Biochemist: A phenylalanine sits among charged helical residues at this site on the Lentisphaera periplasmic divalent cation tolerance protein. We are pairing it with an antibody Fv.

The target sequence is: MLLVYTPCSSKEEAKFIASSLLKEGLIACANIIPNINSLYVWEGIVKDEEEFLLFAKCKEENKQGVEDRITELHSYECPCILQFSPTKTNTPFEAWLNNQ

The starting Fv is: VH: DVQLQESGPSLVKPSQTLSLTCSVTGDSILVKSASWIRKFPGNRLEYMGYVTSSGYTSYNPSLKSRISITRDTSKNQYYLDLNSVTTEDTATYYCANVNLKYWGQGTLVTVSA VL: DIVLTQSPATLSVTPGNSVSLSCRASQSVDGVLHWYQQKSHESPRLLIKFASESMSGIPSRFSGSGSGTDFTLSINSVETEDFGMYFCQQAYEDPYTFGGGTKLEIK

Predicted starting complex, target first:
């Protein structure tokens, strides 16, 4: 399984992306972490912007489909989309995820 | 930097199948899924359905299995087939990306004997 | 299906004045409601997504508000290029649906 990480501009966007991925069968479940601070340098100035983090869980076979759909649905022209492989997933959860 | 364009017949006879093509040109990475929307006389809009890059489809139940939306990834084209048309299917047909940010110019299809 | 009711059907306004367009949903759509403008002989243009998020390049005189079932598109100091049709659309539940539209016209 893979964990998918993508910051969104709003809670509504994060929920829309997650809901779309769920109904299309691309992810098994997702969490949304509200009110994150996104800090970066732009034109010499440290910016601090509020974002909403979408954390999704998918089968490895879906990794490209998830990236493509997030890119398409996302309001950002260059969204951050990271994928992580956990070192271990507990057996009952992995079984449930594989049946989704 | 992306353009969608509808093509197909402007006149279709009742009971026939309406078949339209949506061609995507320019930066086609911006459009990997497509929606079909139609505007009836009198300015009513109907969301017909969509197809995604993974092949998932969603159709408006009001179209009662008359609708098929497909894609050809090698041609950057999306297709609408609407079976058994009646005069009530006369509308301007649009293709768009799934977010409805990029739209084609629309094509008027008249269903008439 | 979620029915979106837009009111008024037609809104006549003198340029420079401000207006509000209403969209009411038959059930909650949370904030997954979008606003489009369609001028004569043009394709719809997405103005506002998720009730209140303006698209890039949309004049600041356009703003959206609301949640649940009641949504408003506000246009401060209407300009002559703003005349045309305005539609709301929900993307909360399949099938996605549009409102019947409000025609904004010169008084």
């Amino acid at each position: 399984m893979l964990l998918v990480y993508t910051p969104c501009s709003s809670k509504e966007e994060a929920k829309f992306i997650a809901s779309s991925l769920l109904k299309e069968g691309l992810i098994a479940c997702a969490n949304i972490i509200p009110n994150i601070n996104s800090l970066y340098v732009w034109e010499g100035i440290v910016k601090d912007e509020e974002e909403f983090l979408l954390f999704a869980k998918c089968k490895e076979e879906n990794k490209q489909g998830v990236e493509d759909r997030i890119t398409e649905l996302h309001s950002y022209e260059c969204p951050c989309i990271l994928q992580f492989s956990p070192t271990k997933t507990n057996t009952p959860f992995e079984a449930w995820l594989n049946n989704q | 930097d992306v353009q969608l364009q509808e093509s197909g017949p402007s006149l279709v006879k009742p009971s026939q199948t309406l078949s339209l093509t949506c061609s995507v040109t320019g930066d086609s990475i911006l459009v990997k899924s497509a929606s079909w929307i139609r505007k009836f006389p009198g300015n009513r809009l109907e969301y017909m359905g969509y197809v995604t890059s993974s092949g998932y489809t969603s159709y408006n139940p009001s179209l009662k299995s008359r609708i098929s939306i497909t894609r050809d990834t090698s041609k950057n084209q999306y297709y609408l087939d609407l079976n058994s048309v009646t005069t009530e299917d006369t509308a301007t047909y649009y293709c768009a990306n799934v977010n409805l940010k990029y739209w084609g110019q629309g094509t008027l299809v008249t269903v008439s004997a | 299906d979620i029915v979106l009711t837009q009111s008024p059907a037609t809104l006549s306004v003198t340029p420079g004045n401000s207006v509000s367009l209403s969209c009411r949903a038959s059930q909650s759509v949370d904030g997954v409601l979008h606003w489009y403008q369609q001028k004569s002989h043009e394709s719809p243009r997405l103005l506002i997504k998720f009730a209140s998020e303006s698209m890039s390049g949309i004049p600041s005189r356009f703003s959206g508000s609301g949640s649940g079932t009641d949504f408003t598109l506000s246009i401060n100091s209407v300009e002559t290029e703003d005349f045309g049709m305005y539609f709301c659309q929900q993307a909360y539940e399949d099938p996605y649906t549009f409102g019947g539209g409000t025609k904004l016209e010169i008084k």

Structural biologist: That is F16, with E12, E13 and K15 just before it. H: and L: mark the antibody's heavy and light chains, target residues have no prefix, and numbering runs sequentially along each chain. Every structure and binding outcome here is computed, not measured.

Biochemist: Take H:Y56V+L:D94S. The tyrosine lies against K23 and E24, and the aspartate forms a salt bridge with K23.

Structural biologist: The pair is predicted to be severely damaging, with no reliable pose. Removing both a ring and a countercharge probably leaves K23 poorly held.

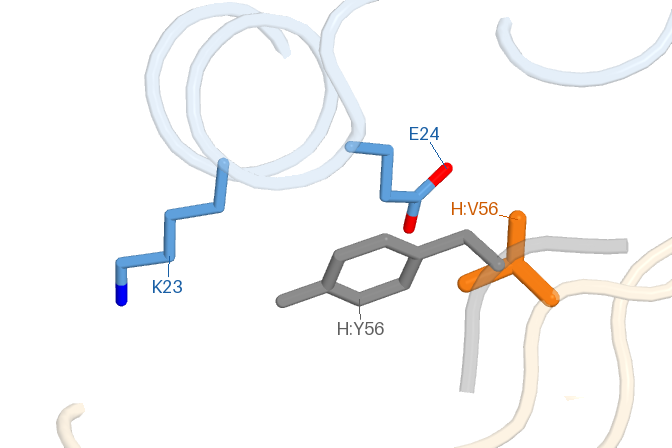
H:Y56V beside K23 and E24, with old side chains gray, new ones orange and target residues blue. These views use one predicted model apiece and draw its polar contacts as dashes; only those that persist from model to model count as bonds in the text.

Biochemist: What about H:S33K+L:D30N? The serine hydrogen-bonds to R69 and E72, while the aspartate pairs with K15.

Structural biologist: Heavy damage is predicted, and the binding mode is uncertain. Lysine may crowd and repel R69, and asparagine cannot form a salt bridge.

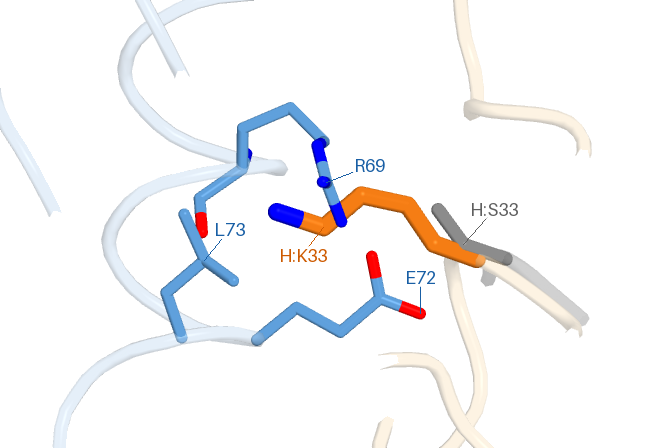
H:S33K overlaid on the earlier pose, with R69, E72 and L73.

Biochemist: In H:S54K+H:N99S, the serine grazes L26 and the asparagine hydrogen-bonds to the E72 backbone.

Structural biologist: This is predicted to be very damaging. Without a trustworthy pose, I can only suggest that lysine lacks room or serine falls short of that backbone.

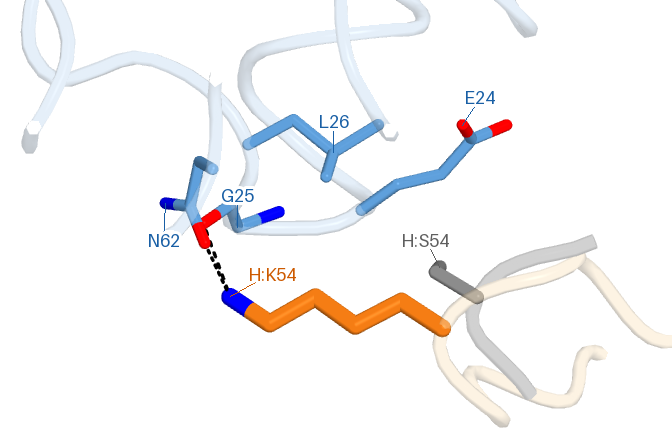
H:S54K near E24, G25, L26 and N62.

Biochemist: And H:Y50V+H:T52V? The tyrosine hydrogen-bonds to K23, and the threonine rests on E24 and R69.

Structural biologist: They are predicted to be damaging, and no dependable complex emerges. Losing two hydroxyls plausibly suits this charged surface badly.

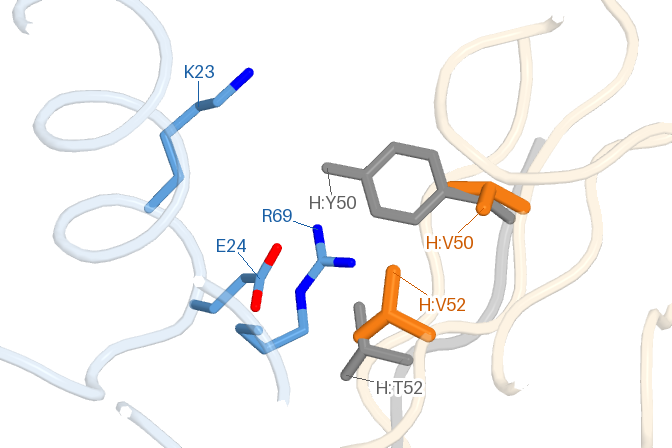
H:Y50V+H:T52V with K23, E24 and R69.

Biochemist: H:V31T changes a valine that only brushes E72.

Structural biologist: It is predicted to be advantageous and becomes the current lead. Threonine settles against D68, perhaps because a polar side chain suits that acidic neighbor. H:Y50 gains a hydrogen bond to E24, although H:K32 loses its D68 salt bridge and packing, and its backbone bond to E72.

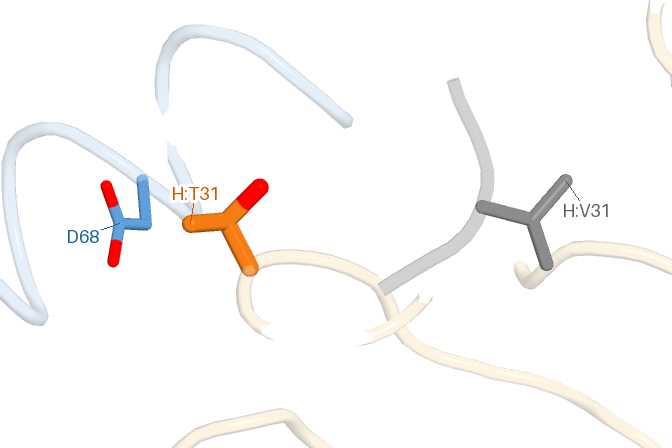
H:V31T beside D68, with the old binder overlaid on the new pose.

Biochemist: On that lead, consider H:S53K+H:Y56R. The serine just reaches D68, and the tyrosine covers K23 and E24.

Structural biologist: The predicted result is severely damaging, with no credible placement. Despite the nearby acids, the added positive charges may be repelled by K23 and R69.

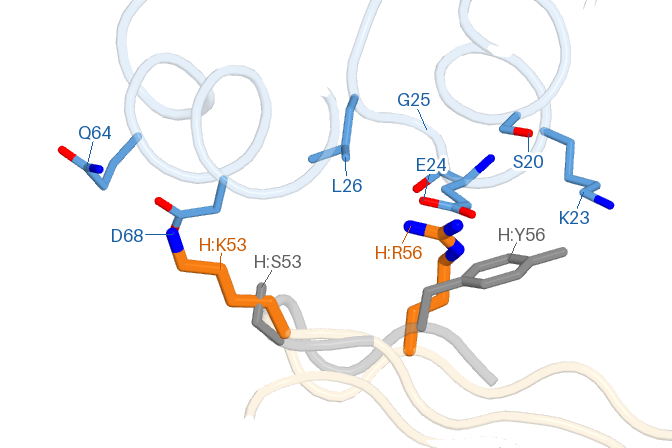
H:S53K+H:Y56R overlaid on the earlier pose, with neighbors including K23, E24 and D68.

Biochemist: H:S33Y+L:F50V replaces the serine bonded to R69 and E72, and the ring lying across E12, E13 and F16.

Structural biologist: Together they are predicted to be highly damaging, leaving the pose unresolved. Tyrosine may be too bulky for the serine's niche, or valine too small to replace the ring.

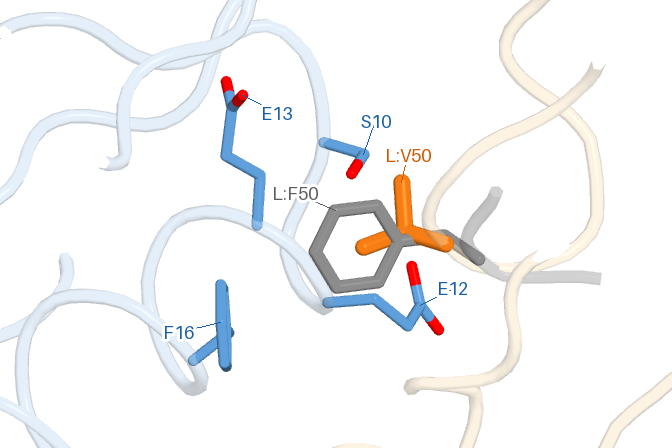
L:F50V near S10, E12, E13 and F16.

Biochemist: How does L:D30E fare, given the aspartate's salt bridge to K15?

Structural biologist: It is predicted to be tolerated, with essentially no change, so the lead keeps aspartate. Glutamate makes the same bridge, suggesting that either length can reach the flexible lysine.

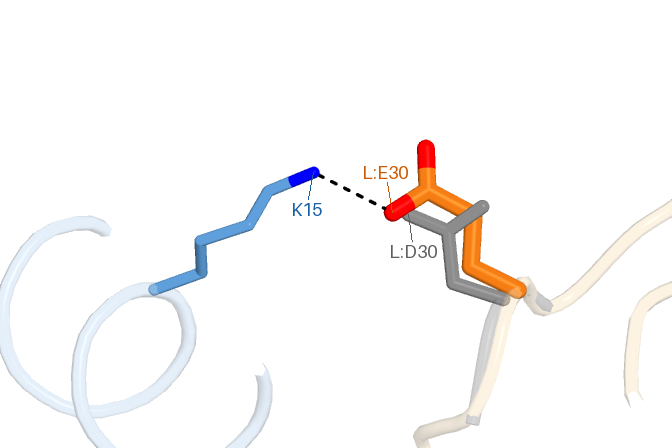
L:D30E beside K15.

Biochemist: H:T52K alters a threonine now resting on R69.

Structural biologist: On its own, this substitution is predicted to be severely damaging. No reliable pose remains, but a long cation beside R69 would likely bring crowding and repulsion.

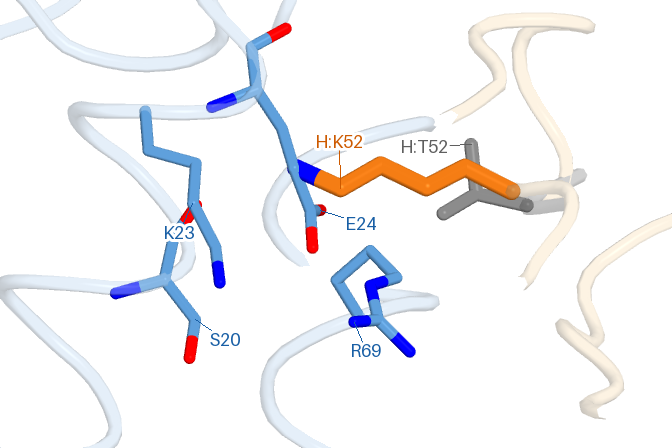
H:T52K overlaid on the earlier pose, with S20, K23, E24 and R69.

Biochemist: Then H:Y56F+L:F50T, changing the ring on K23 and E24 and the ring on E12, E13 and F16?

Structural biologist: That combination is predicted to be damaging. H:F56 keeps both contacts, but L:T50 reaches only E13, so I suspect the missing light-chain ring, even though L:V32 and L:A91 now meet F16. The H:Y50 bond to E24 and the H:T52 contact with R69 also disappear.

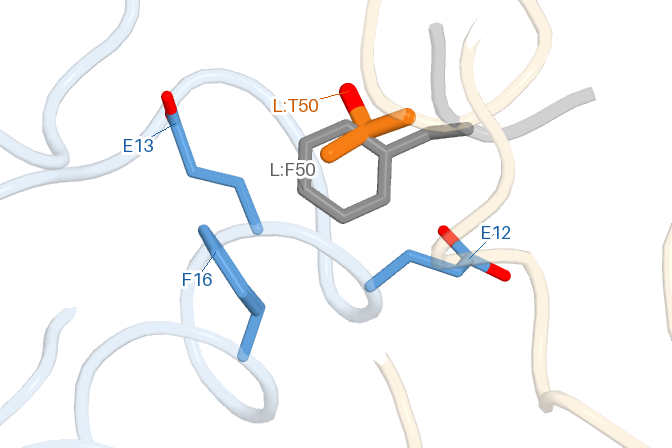
L:F50T with E12, E13 and F16.

Biochemist: What if those same two rings change through H:Y56L+L:F50Y?

Structural biologist: The prediction is strongly damaging. L:Y50 retains all three contacts, whereas H:L56 keeps only E24. L:Y96 loses its hydrogen bond to K23, H:Y50 its bond to E24, and H:T52 its contact with R69. Poorer coverage of K23 may be responsible, though the added hydroxyl could contribute.

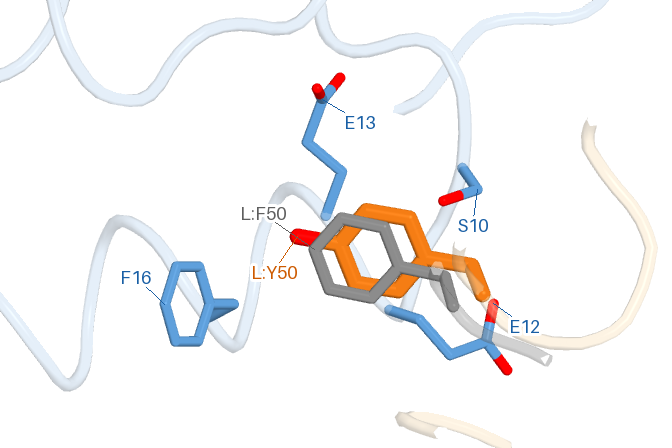
L:F50Y near S10, E12, E13 and F16.

Biochemist: H:Y56F+H:V98S changes the tyrosine on K23 and E24, and a valine lightly touching R69, E72 and L73.

Structural biologist: This variant is predicted to be advantageous and takes over as the current lead. H:F56 preserves the packing, while H:S98 hydrogen-bonds to R69 and E72. K23 gains H:Y50 packing and a bond from H:S58, but loses the one from L:Y96. A small hydroxyl plausibly suits the charged pair, although neither substitution appears alone.

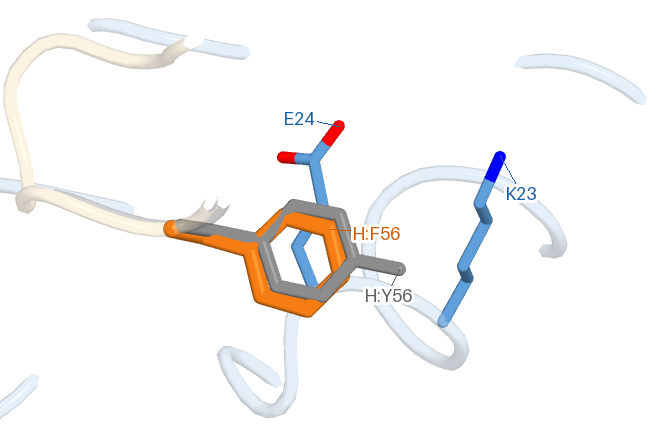
H:Y56F against K23 and E24.

Biochemist: Next is H:S53V+L:Y96F. The serine skims D68, and the tyrosine now only grazes F16 and K23.

Structural biologist: These are predicted to be damaging. Valine makes no lasting contact, and phenylalanine merely brushes K23. H:Y50 gains a hydrogen bond to K23 but loses its packing there and its hold on E24. The removed hydroxyls may help position neighboring residues.

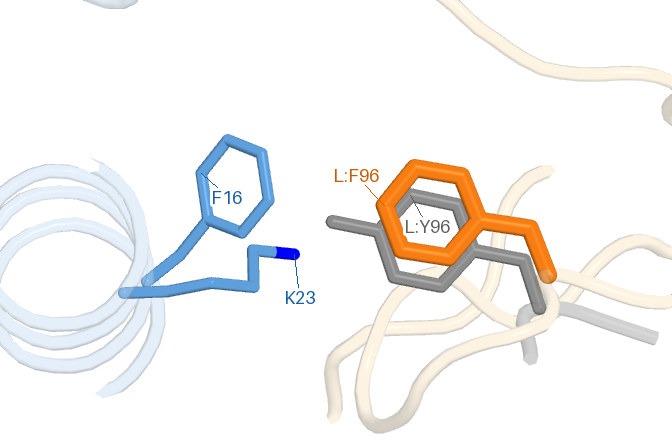
L:Y96F near F16 and K23.

Biochemist: In L:V32I+L:E53Q, the valine scarcely reaches F16, and the glutamate hydrogen-bonds to S10 while sitting near E12.

Structural biologist: The pair is predicted to be advantageous, and both carry forward into the current lead. Isoleucine packs against F16, while glutamine keeps the S10 bond without a negative charge beside E12. Better filling, less repulsion or both could explain the gain.

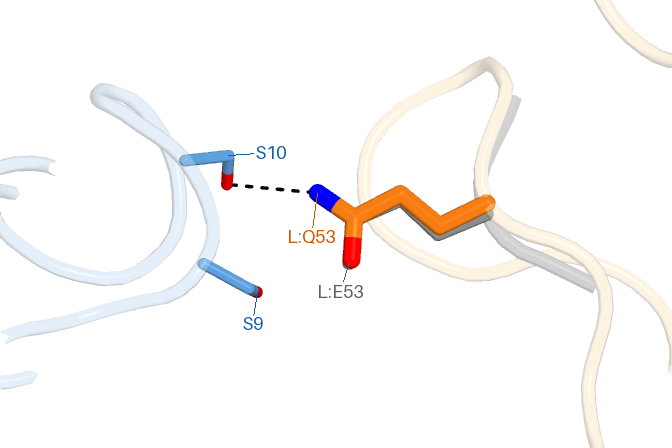
L:E53Q with S9 and S10.

Biochemist: What of H:A34G+L:M55E, where neither original residue has a lasting target contact?

Structural biologist: The variant is predicted to be tolerated, about level with the lead, which stays. Neither replacement engages the target, probably explaining the small effect. R69 exchanges H:T52 packing for a hydrogen bond from H:S98.

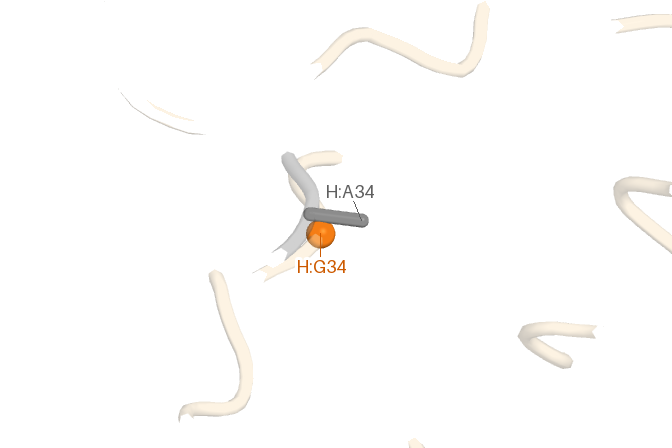
H:A34G, with no target residue close enough to draw.

Biochemist: H:F56P+H:N99I replaces the ring on K23 and E24, and an asparagine now in slight contact with E72.

Structural biologist: It is predicted to be damaging and is not kept. Proline holds only E24, and H:T52 leaves R69. Isoleucine meets L73 and L:Y96 bonds to K23 again, but such gains apparently cannot offset the losses.

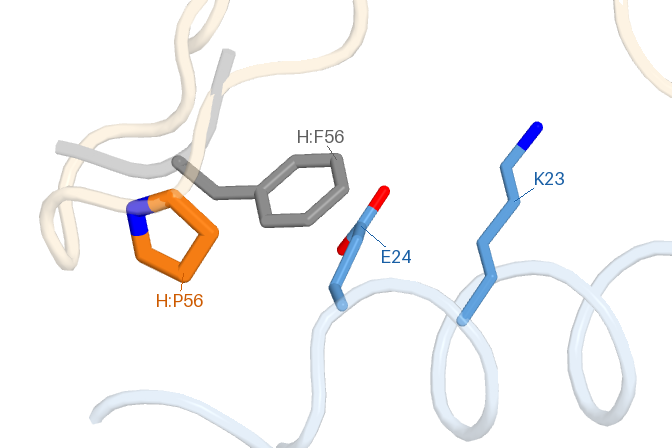
H:F56P beside K23 and E24.

Biochemist: Which design comes out best overall?

Structural biologist: The one carrying H:V31T+H:Y56F+H:V98S+L:V32I+L:E53Q. It has a confidently modelled interface and is predicted to be strongly advantageous over the start.

Its sequence is: VH: DVQLQESGPSLVKPSQTLSLTCSVTGDSILTKSASWIRKFPGNRLEYMGYVTSSGFTSYNPSLKSRISITRDTSKNQYYLDLNSVTTEDTATYYCANSNLKYWGQGTLVTVSA VL: DIVLTQSPATLSVTPGNSVSLSCRASQSVDGILHWYQQKSHESPRLLIKFASQSMSGIPSRFSGSGSGTDFTLSINSVETEDFGMYFCQQAYEDPYTFGGGTKLEIK

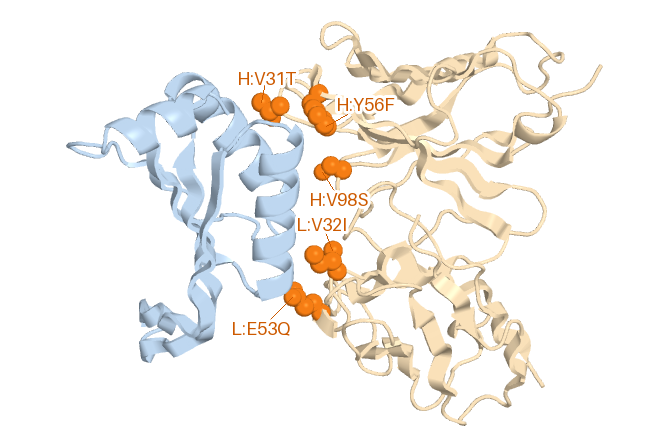
The final complex, with the target pale blue, the binder pale orange and changed side chains as orange spheres.

Biochemist: So what does this target want from a binder?

Structural biologist: The predictions favor aromatic rings at H:50 and H:56 over K23 and E24, with acids at L:94 for K23 and L:30 for K15. They favor nonpolar packing around F16 from L:F50, L:I32 and L:A91, and neutral L:Q53 bonding to S10. Along D68, R69 and E72, they favor small hydroxyl side chains: H:T31, H:S33, H:T52 and H:S98.

They argue against adding lysine or arginine to these heavy-chain loops, enlarging H:S33, or giving up the rings at H:50, H:56 and L:50. Only the warning about H:T52K rests on an isolated substitution; the others are inferred from pairs.